# A helical minibinder against a TriTu family immunity protein

The target is a TriTu family immunity protein from Clostridium beijerinckii. Its site consists mainly of a face of β-strands and the adjoining loops, against which an 85-residue minibinder placed its first two helices.

Target sequence: MHNIFRNWIKEKRNELLKLGVIVEICDFSNEKYKESPDPAQRIYLDTDFYTASICVWESGQMDVQIINISTGEQILYDYKDNLGKDIDFNIILKPYIDKIVEYPKEYKKKF

Starting binder sequence: SEEEAFRRGLDLAAGSFERLKRRSGPVVAARAVLSGLPDVSEEKAASVLRMFLRQLDREELEEVRDAFREEGRPEEHIEAVESLL

In silico complex, binder last:
């Protein structure tokens, strides 16, 4: 599960950058410790106003946290106990990506 | 369970505190620790907060204290900061 997520984010990275989303993939080059019973892949998605943390576990768990970088307020937390079999991360992650590319209401003009 | 949600909140804070401090300063990082915890007692929240505030120097701690006082945060949060000064 987590390797599928890692491959998905590597392919998606350039598209996200065009949306103003900077991707940080947590470094697993030192994954000499892949002996965890439930290994995971965590990424960070950063825009000018938000930072998102998304983690997918081999067991099919996922959590998502979005924080406003100006205030420190957690504006969203979602946890999914099981993503299931037919995973499409384009569909699963779309609402979170849409959220972080928005400007905060207190900053935005009326448009 | 509540224990699992609390553990996830701790793991998120452990991964993000230094990133937020570098990006947005110690006040934002401290707020994020508290904002990312589930519903726990203020005493438990203050205990978690203290774990991360130990990474701050005196000037950073004073900045957090002053901001938390101005925001009117619970006394347990302010006391957690002051206990490290």

No affinity was measured, and all structures and outcomes here are computed predictions. Each candidate was made from the running best, initially the starting binder. Positions refer to the binder, while names such as D46 denote target residues.

## Helix 1 and the strand face

The first candidate combined R to Y at position 19, R to M at position 23 and A to E at position 32. Arginine 19 had formed salt bridges with E24 and D46, arginine 23 had paired with D46, and alanine 32 had rested against I67 and G72. Predicted affinity was greatly lowered, and no reliable pose emerged. Removing positive charge opposite acidic residues was a plausible cause, although the mutations' effects could not be separated.

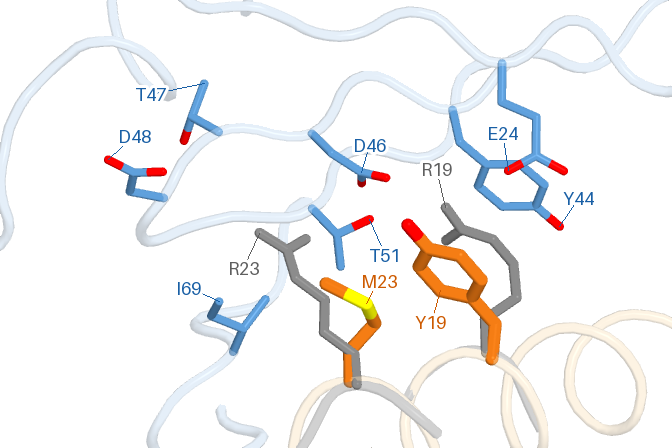
R to Y at position 19 and R to M at position 23, overlaid on the earlier pose near E24, Y44 and D46, with old side chains gray, new ones orange and target residues blue. The close-ups each come from a single predicted structure, whose polar contacts are dashed; a bond that most other predictions lack is treated as absent in the text.

Next came R to P at position 23, R to K at position 31 and R to Y at position 73. Arginines 23 and 31 had hydrogen-bonded to the backbones of T47 and T71, respectively; loop position 73 had no lasting contact. The predicted consequence for complex formation was a large loss. The pose shifted, and none of the new residues held the target steadily. Proline may have disturbed helix 1, but it was not tested alone.

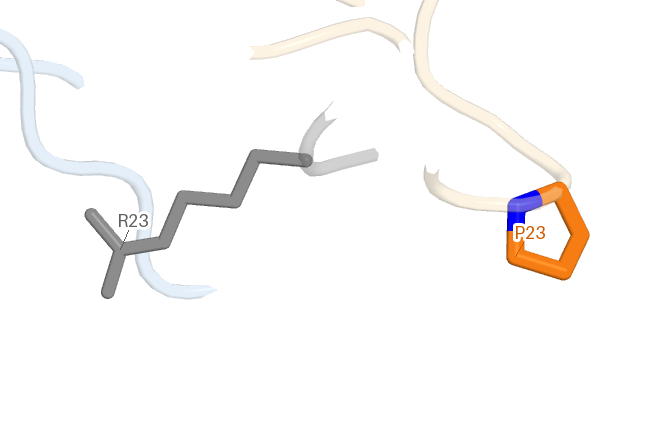
R to P at position 23, with the earlier binder overlaid on the new pose.

L to Y at position 20 replaced a leucine lying against I67. In the model, this looked like a large step backward. Tyrosine kept I67, touched T51 and hydrogen-bonded to Q65, but binder positions 8 and 12 lost their contacts with Y77. The larger ring probably altered the seating of the helix.

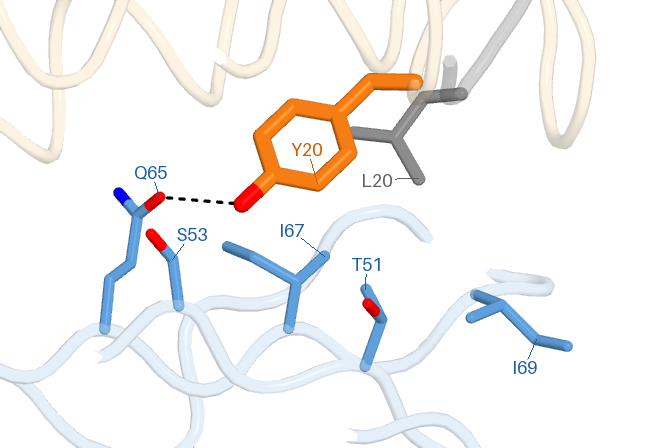
L to Y at position 20, with T51, Q65 and I67.

R to Y at position 19 was then introduced alone, replacing the arginine that met E24, Y44, D46 and T51. Binding was predicted to weaken sharply. Tyrosine stayed near E24 and Y44 and hydrogen-bonded to D46, while the binder's arginine 22 paired with E24. A neutral ring seemed a poor substitute for a flexible cation beside these acids.

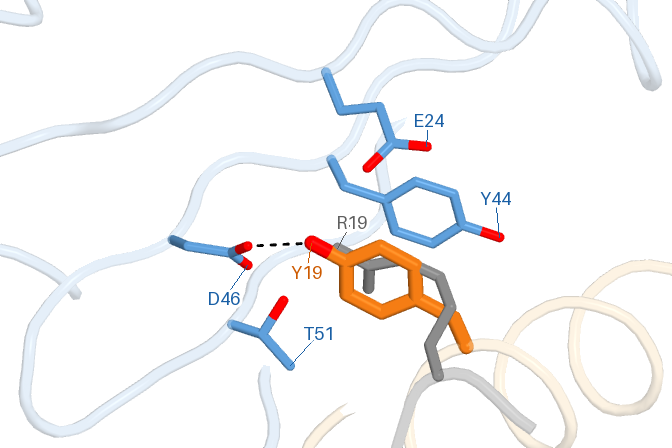
R to Y at position 19, with E24, Y44, D46 and T51.

L to Y at position 12 changed a leucine contacting Q65 and Y77. Relative to the running best, predicted affinity fell steeply. Tyrosine reached S53 and hydrogen-bonded to Q65, but the binder's glycine 15 lost its backbone bond to Y44, and its arginine 8 lost the bond to Y77. The ring may have been too bulky here.

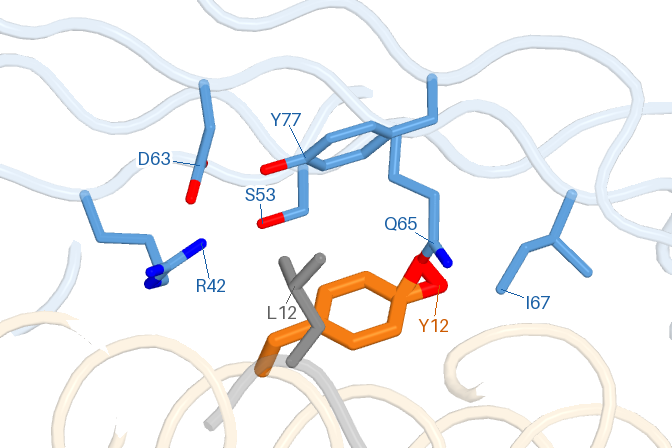
L to Y at position 12, with S53, Q65 and Y77.

R to N at position 19 replaced the partner of E24 and D46 with a shorter polar residue. The computed result was a large loss in complex formation, with no dependable pose. Together with the tyrosine result, this suggested that hydrogen-bonding ability was insufficient without arginine's charge or reach.

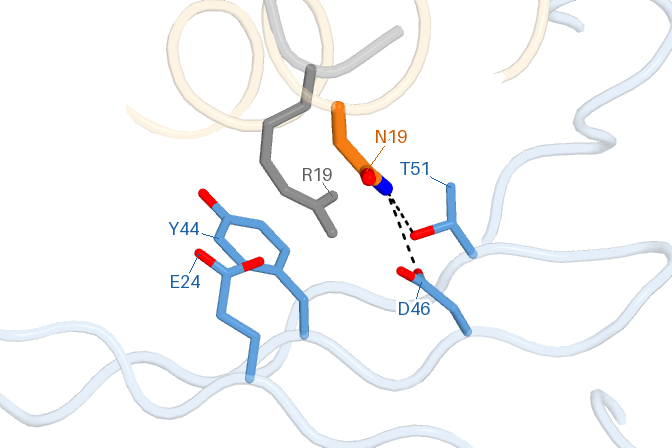
R to N at position 19, with E24, Y44, D46 and T51.

## Helix 2 and the loop from I69 to Q74

A to G at position 32 removed the methyl group that touched I67 and G72. The modelled mutant looked like a step backward. Glycine only grazed G72, and the binder's hydrogen bonds to Y44 and Y77 disappeared. Lost packing and glycine's low helix propensity may both have contributed.

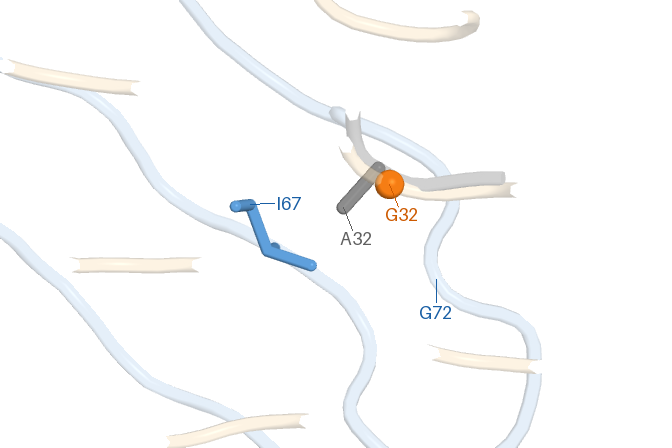
A to G at position 32, with I67 and G72.

V to K at position 28 replaced a valine resting on T71. Binding was expected to stay about the same. Lysine lay along S70, T71 and G72, while the binder's alanine 32 lost its contacts. This position seemed open enough to accommodate a long, charged side chain.

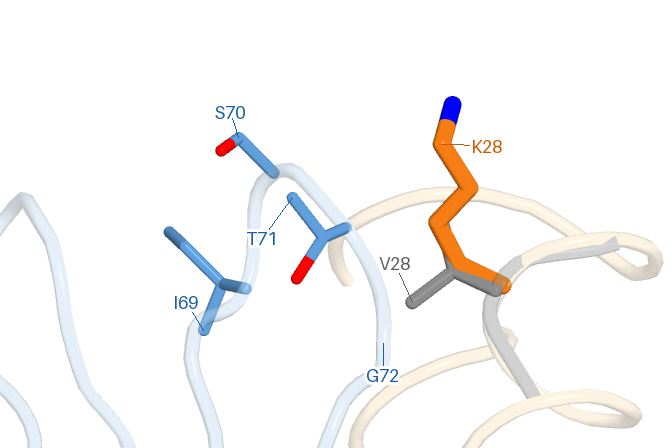
V to K at position 28, with S70, T71 and G72.

Another candidate joined R to N at positions 23 and 31 with S to Y at position 35. The arginines had bonded to D46, T47 and T71, and the serine had touched E73 and bonded to the Q74 backbone. Predicted affinity was much lowered. Asparagine 23 made no lasting contact, asparagine 31 only brushed the loop, and tyrosine lay against G72 and E73 without the serine's bond. Any of these losses could have been responsible.

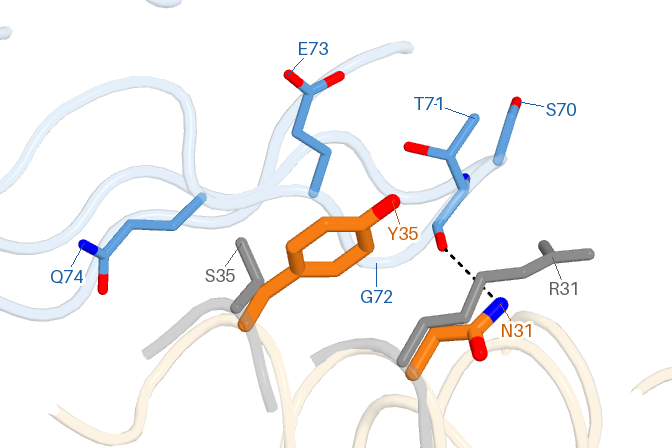
S to Y at position 35 and R to N at position 31, with T71, G72, E73 and Q74.

## The edges and centre of the interface

R to M at position 8 exchanged an arginine that hydrogen-bonded to Y77 and lay against Y79. The prediction for complex formation was a substantial loss. Methionine made only glancing contact with S36, D38 and W57 of the target. In this background, arginine may have helped to locate the beginning of helix 1.

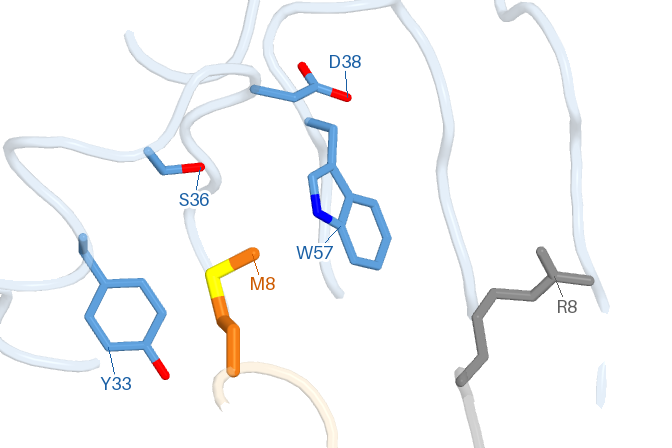
R to M at position 8, with the earlier binder overlaid on the new pose near the target's S36, D38 and W57.

S to R at position 35 replaced the serine bonded to the Q74 backbone. Computationally, this looked like a major setback. Arginine touched G72 and E73 but formed no salt bridge, and the bond from position 31 to T71 was also lost. As with tyrosine, a large residue seemed unable to reproduce serine's close fit.

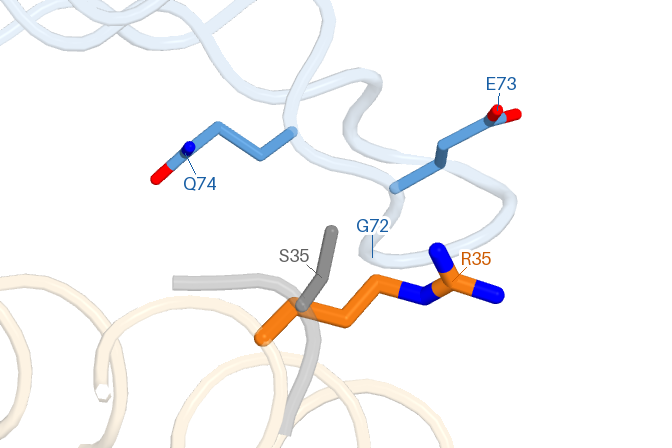
S to R at position 35, with G72, E73 and Q74.

With L to K at position 20, the leucine against I67 gave way to a charged residue. Binding was predicted to weaken greatly. The pose shifted, leaving lysine only loosely near T47, D48 and I69. Since tyrosine had also fared badly, this position appeared to need a nonpolar side chain of moderate size.

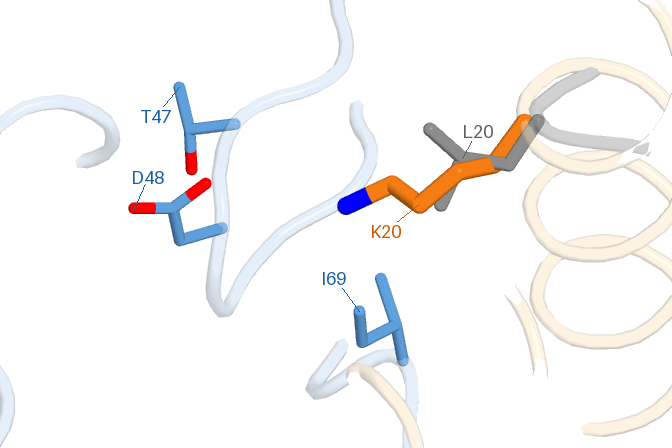
L to K at position 20, with the earlier binder overlaid on the new pose near T47, D48 and I69.

R to K at position 31, now on its own, changed the arginine that touched G72 and bonded to the T71 backbone. Predicted affinity was neither appreciably raised nor lowered. Lysine preserved that bond, suggesting that either long donor could serve.

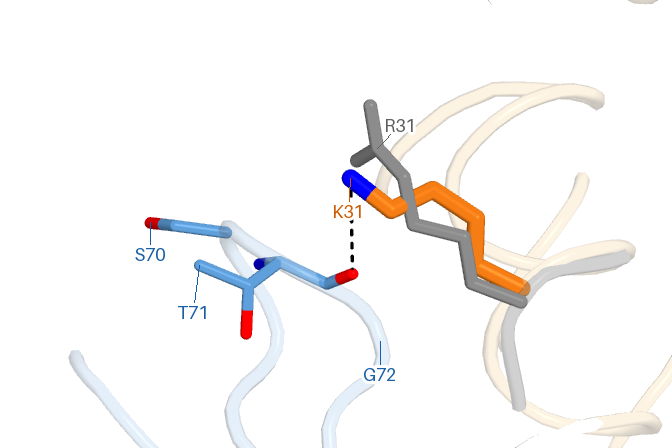
R to K at position 31, with S70, T71 and G72.

## Around Q65 and the flanking residues

L to N at position 12 replaced the leucine against Q65 and Y77. The predicted consequence for complex formation was a gain, and this candidate became the running best. Asparagine remained against Q65 and hydrogen-bonded to R42 and D63. A compact amide, able both to donate and to accept hydrogen bonds, probably suited this polar patch better than leucine or tyrosine.

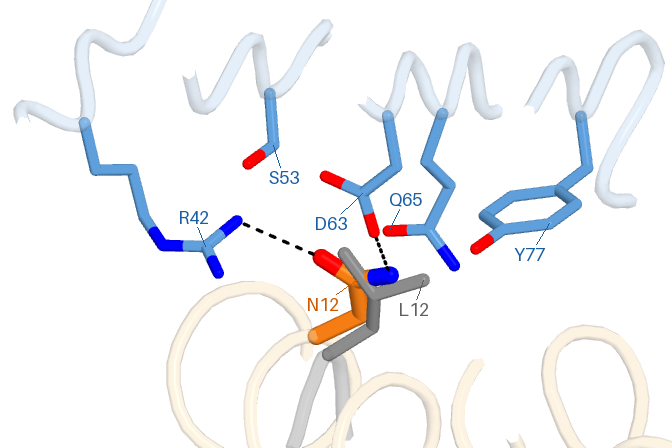
L to N at position 12, with R42, D63, Q65 and Y77.

On that background came E to R at position 18, A to G at position 32 and G to S at position 36. The glutamate had no lasting contact, the alanine touched I67 and G72, and the glycine only skimmed Q65 and Q74. In the model this looked like an improvement, and all three mutations were carried into the new running best. Arginine 18 formed a salt bridge with E24, serine 36 hydrogen-bonded to Q65, and glycine 32 scarcely reached G72. The new polar contacts may have outweighed a cost from glycine, which had been unfavorable alone earlier, but no single mutation could be credited.

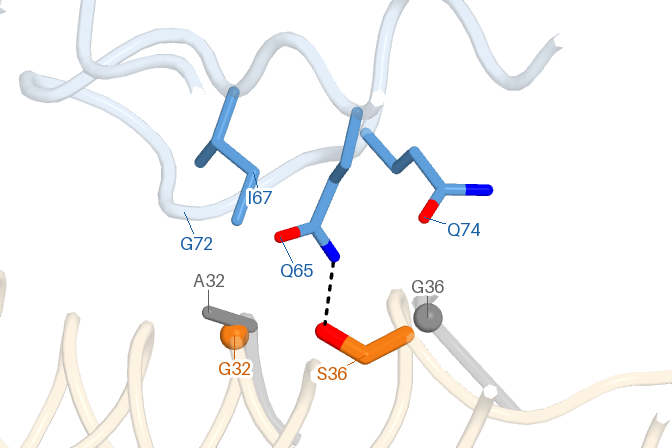
G to S at position 36 and A to G at position 32, with Q65, I67, G72 and Q74.

R to M at position 8 was then revisited, with the arginine now touching W57, D63 and Y79 and bonding to Y77. Binding was predicted to remain about the same. Methionine lay against W57 and Y79, and the binder's aspartate 11 gained a hydrogen bond to Y33. The polar contacts acquired since the earlier attempt may have made this arginine less necessary.

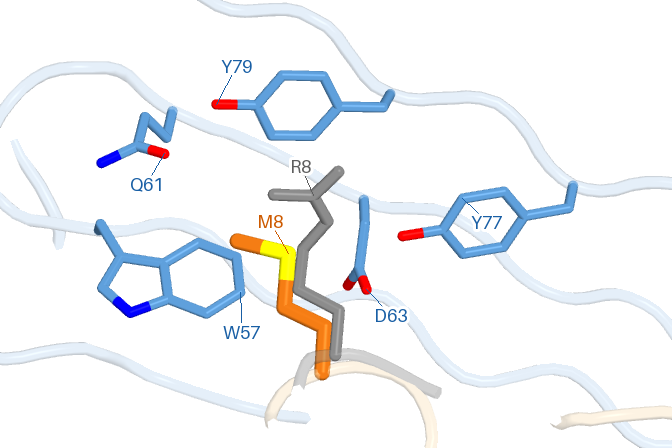
R to M at position 8, with W57, D63, Y77 and Y79.

S to F at position 24 replaced a serine hydrogen-bonded to the I69 backbone. Relative to the running best, computed affinity was greatly lowered, and no trustworthy pose was found. Phenylalanine lacks the hydroxyl and may also have crowded the loop.

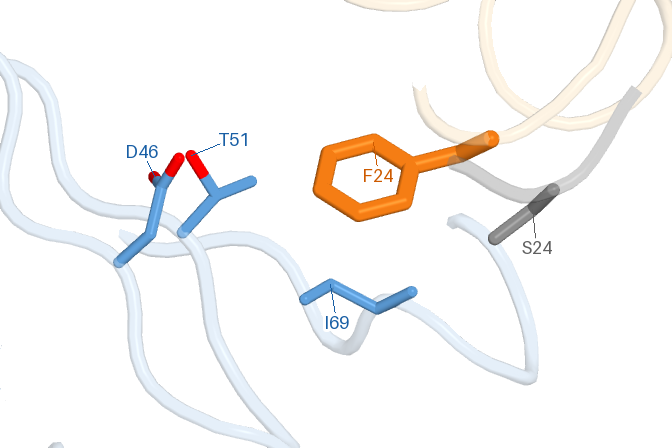
S to F at position 24, with D46, T51 and I69.

V to I at position 28 enlarged a valine that now rested on S70. The modelled mutant looked essentially equivalent to the running best. Isoleucine touched T71 instead, again suggesting a tolerant position.

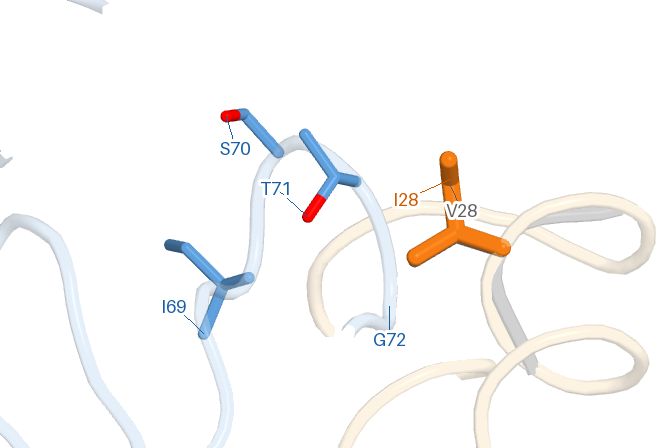
V to I at position 28, with S70, T71 and G72.

## What the target asks of a binder

The best design overall carried L to N at position 12, E to R at position 18, A to G at position 32 and G to S at position 36. It was predicted to bind better than the start, with a confidently modelled interface.

Final binder sequence: SEEEAFRRGLDNAAGSFRRLKRRSGPVVAARGVLSSLPDVSEEKAASVLRMFLRQLDREELEEVRDAFREEGRPEEHIEAVESLL

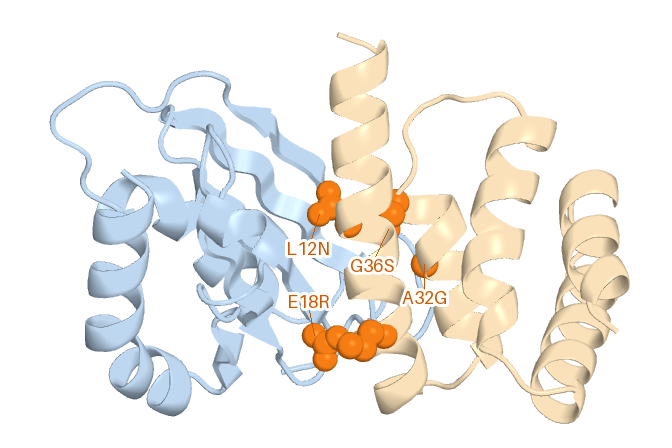
The final complex, with the target pale blue, the binder pale orange and side chains differing from the start as orange spheres.

On helix 1, the predictions favored asparagine at position 12 for R42 and D63, leucine at position 20 for I67 and I69, and arginines facing the region around E24 and D46. In the final model, positions 18 and 23 supplied the salt bridges to those acids, although neither was tested alone, while arginine 19 contacted Y44 and T51.

Along the target loop, they favored small hydrogen-bonding serines at positions 24 and 35, and arginine or lysine at position 31. Serine 36 added a bond to Q65 as part of a favorable combination. Position 28 was permissive, and position 8 accepted methionine only in the later background.

The predictions argued against aromatic residues at positions 12, 19, 20 and 24, asparagine at 19, lysine at 20, large side chains at 35, and glycine at 32 as an isolated mutation.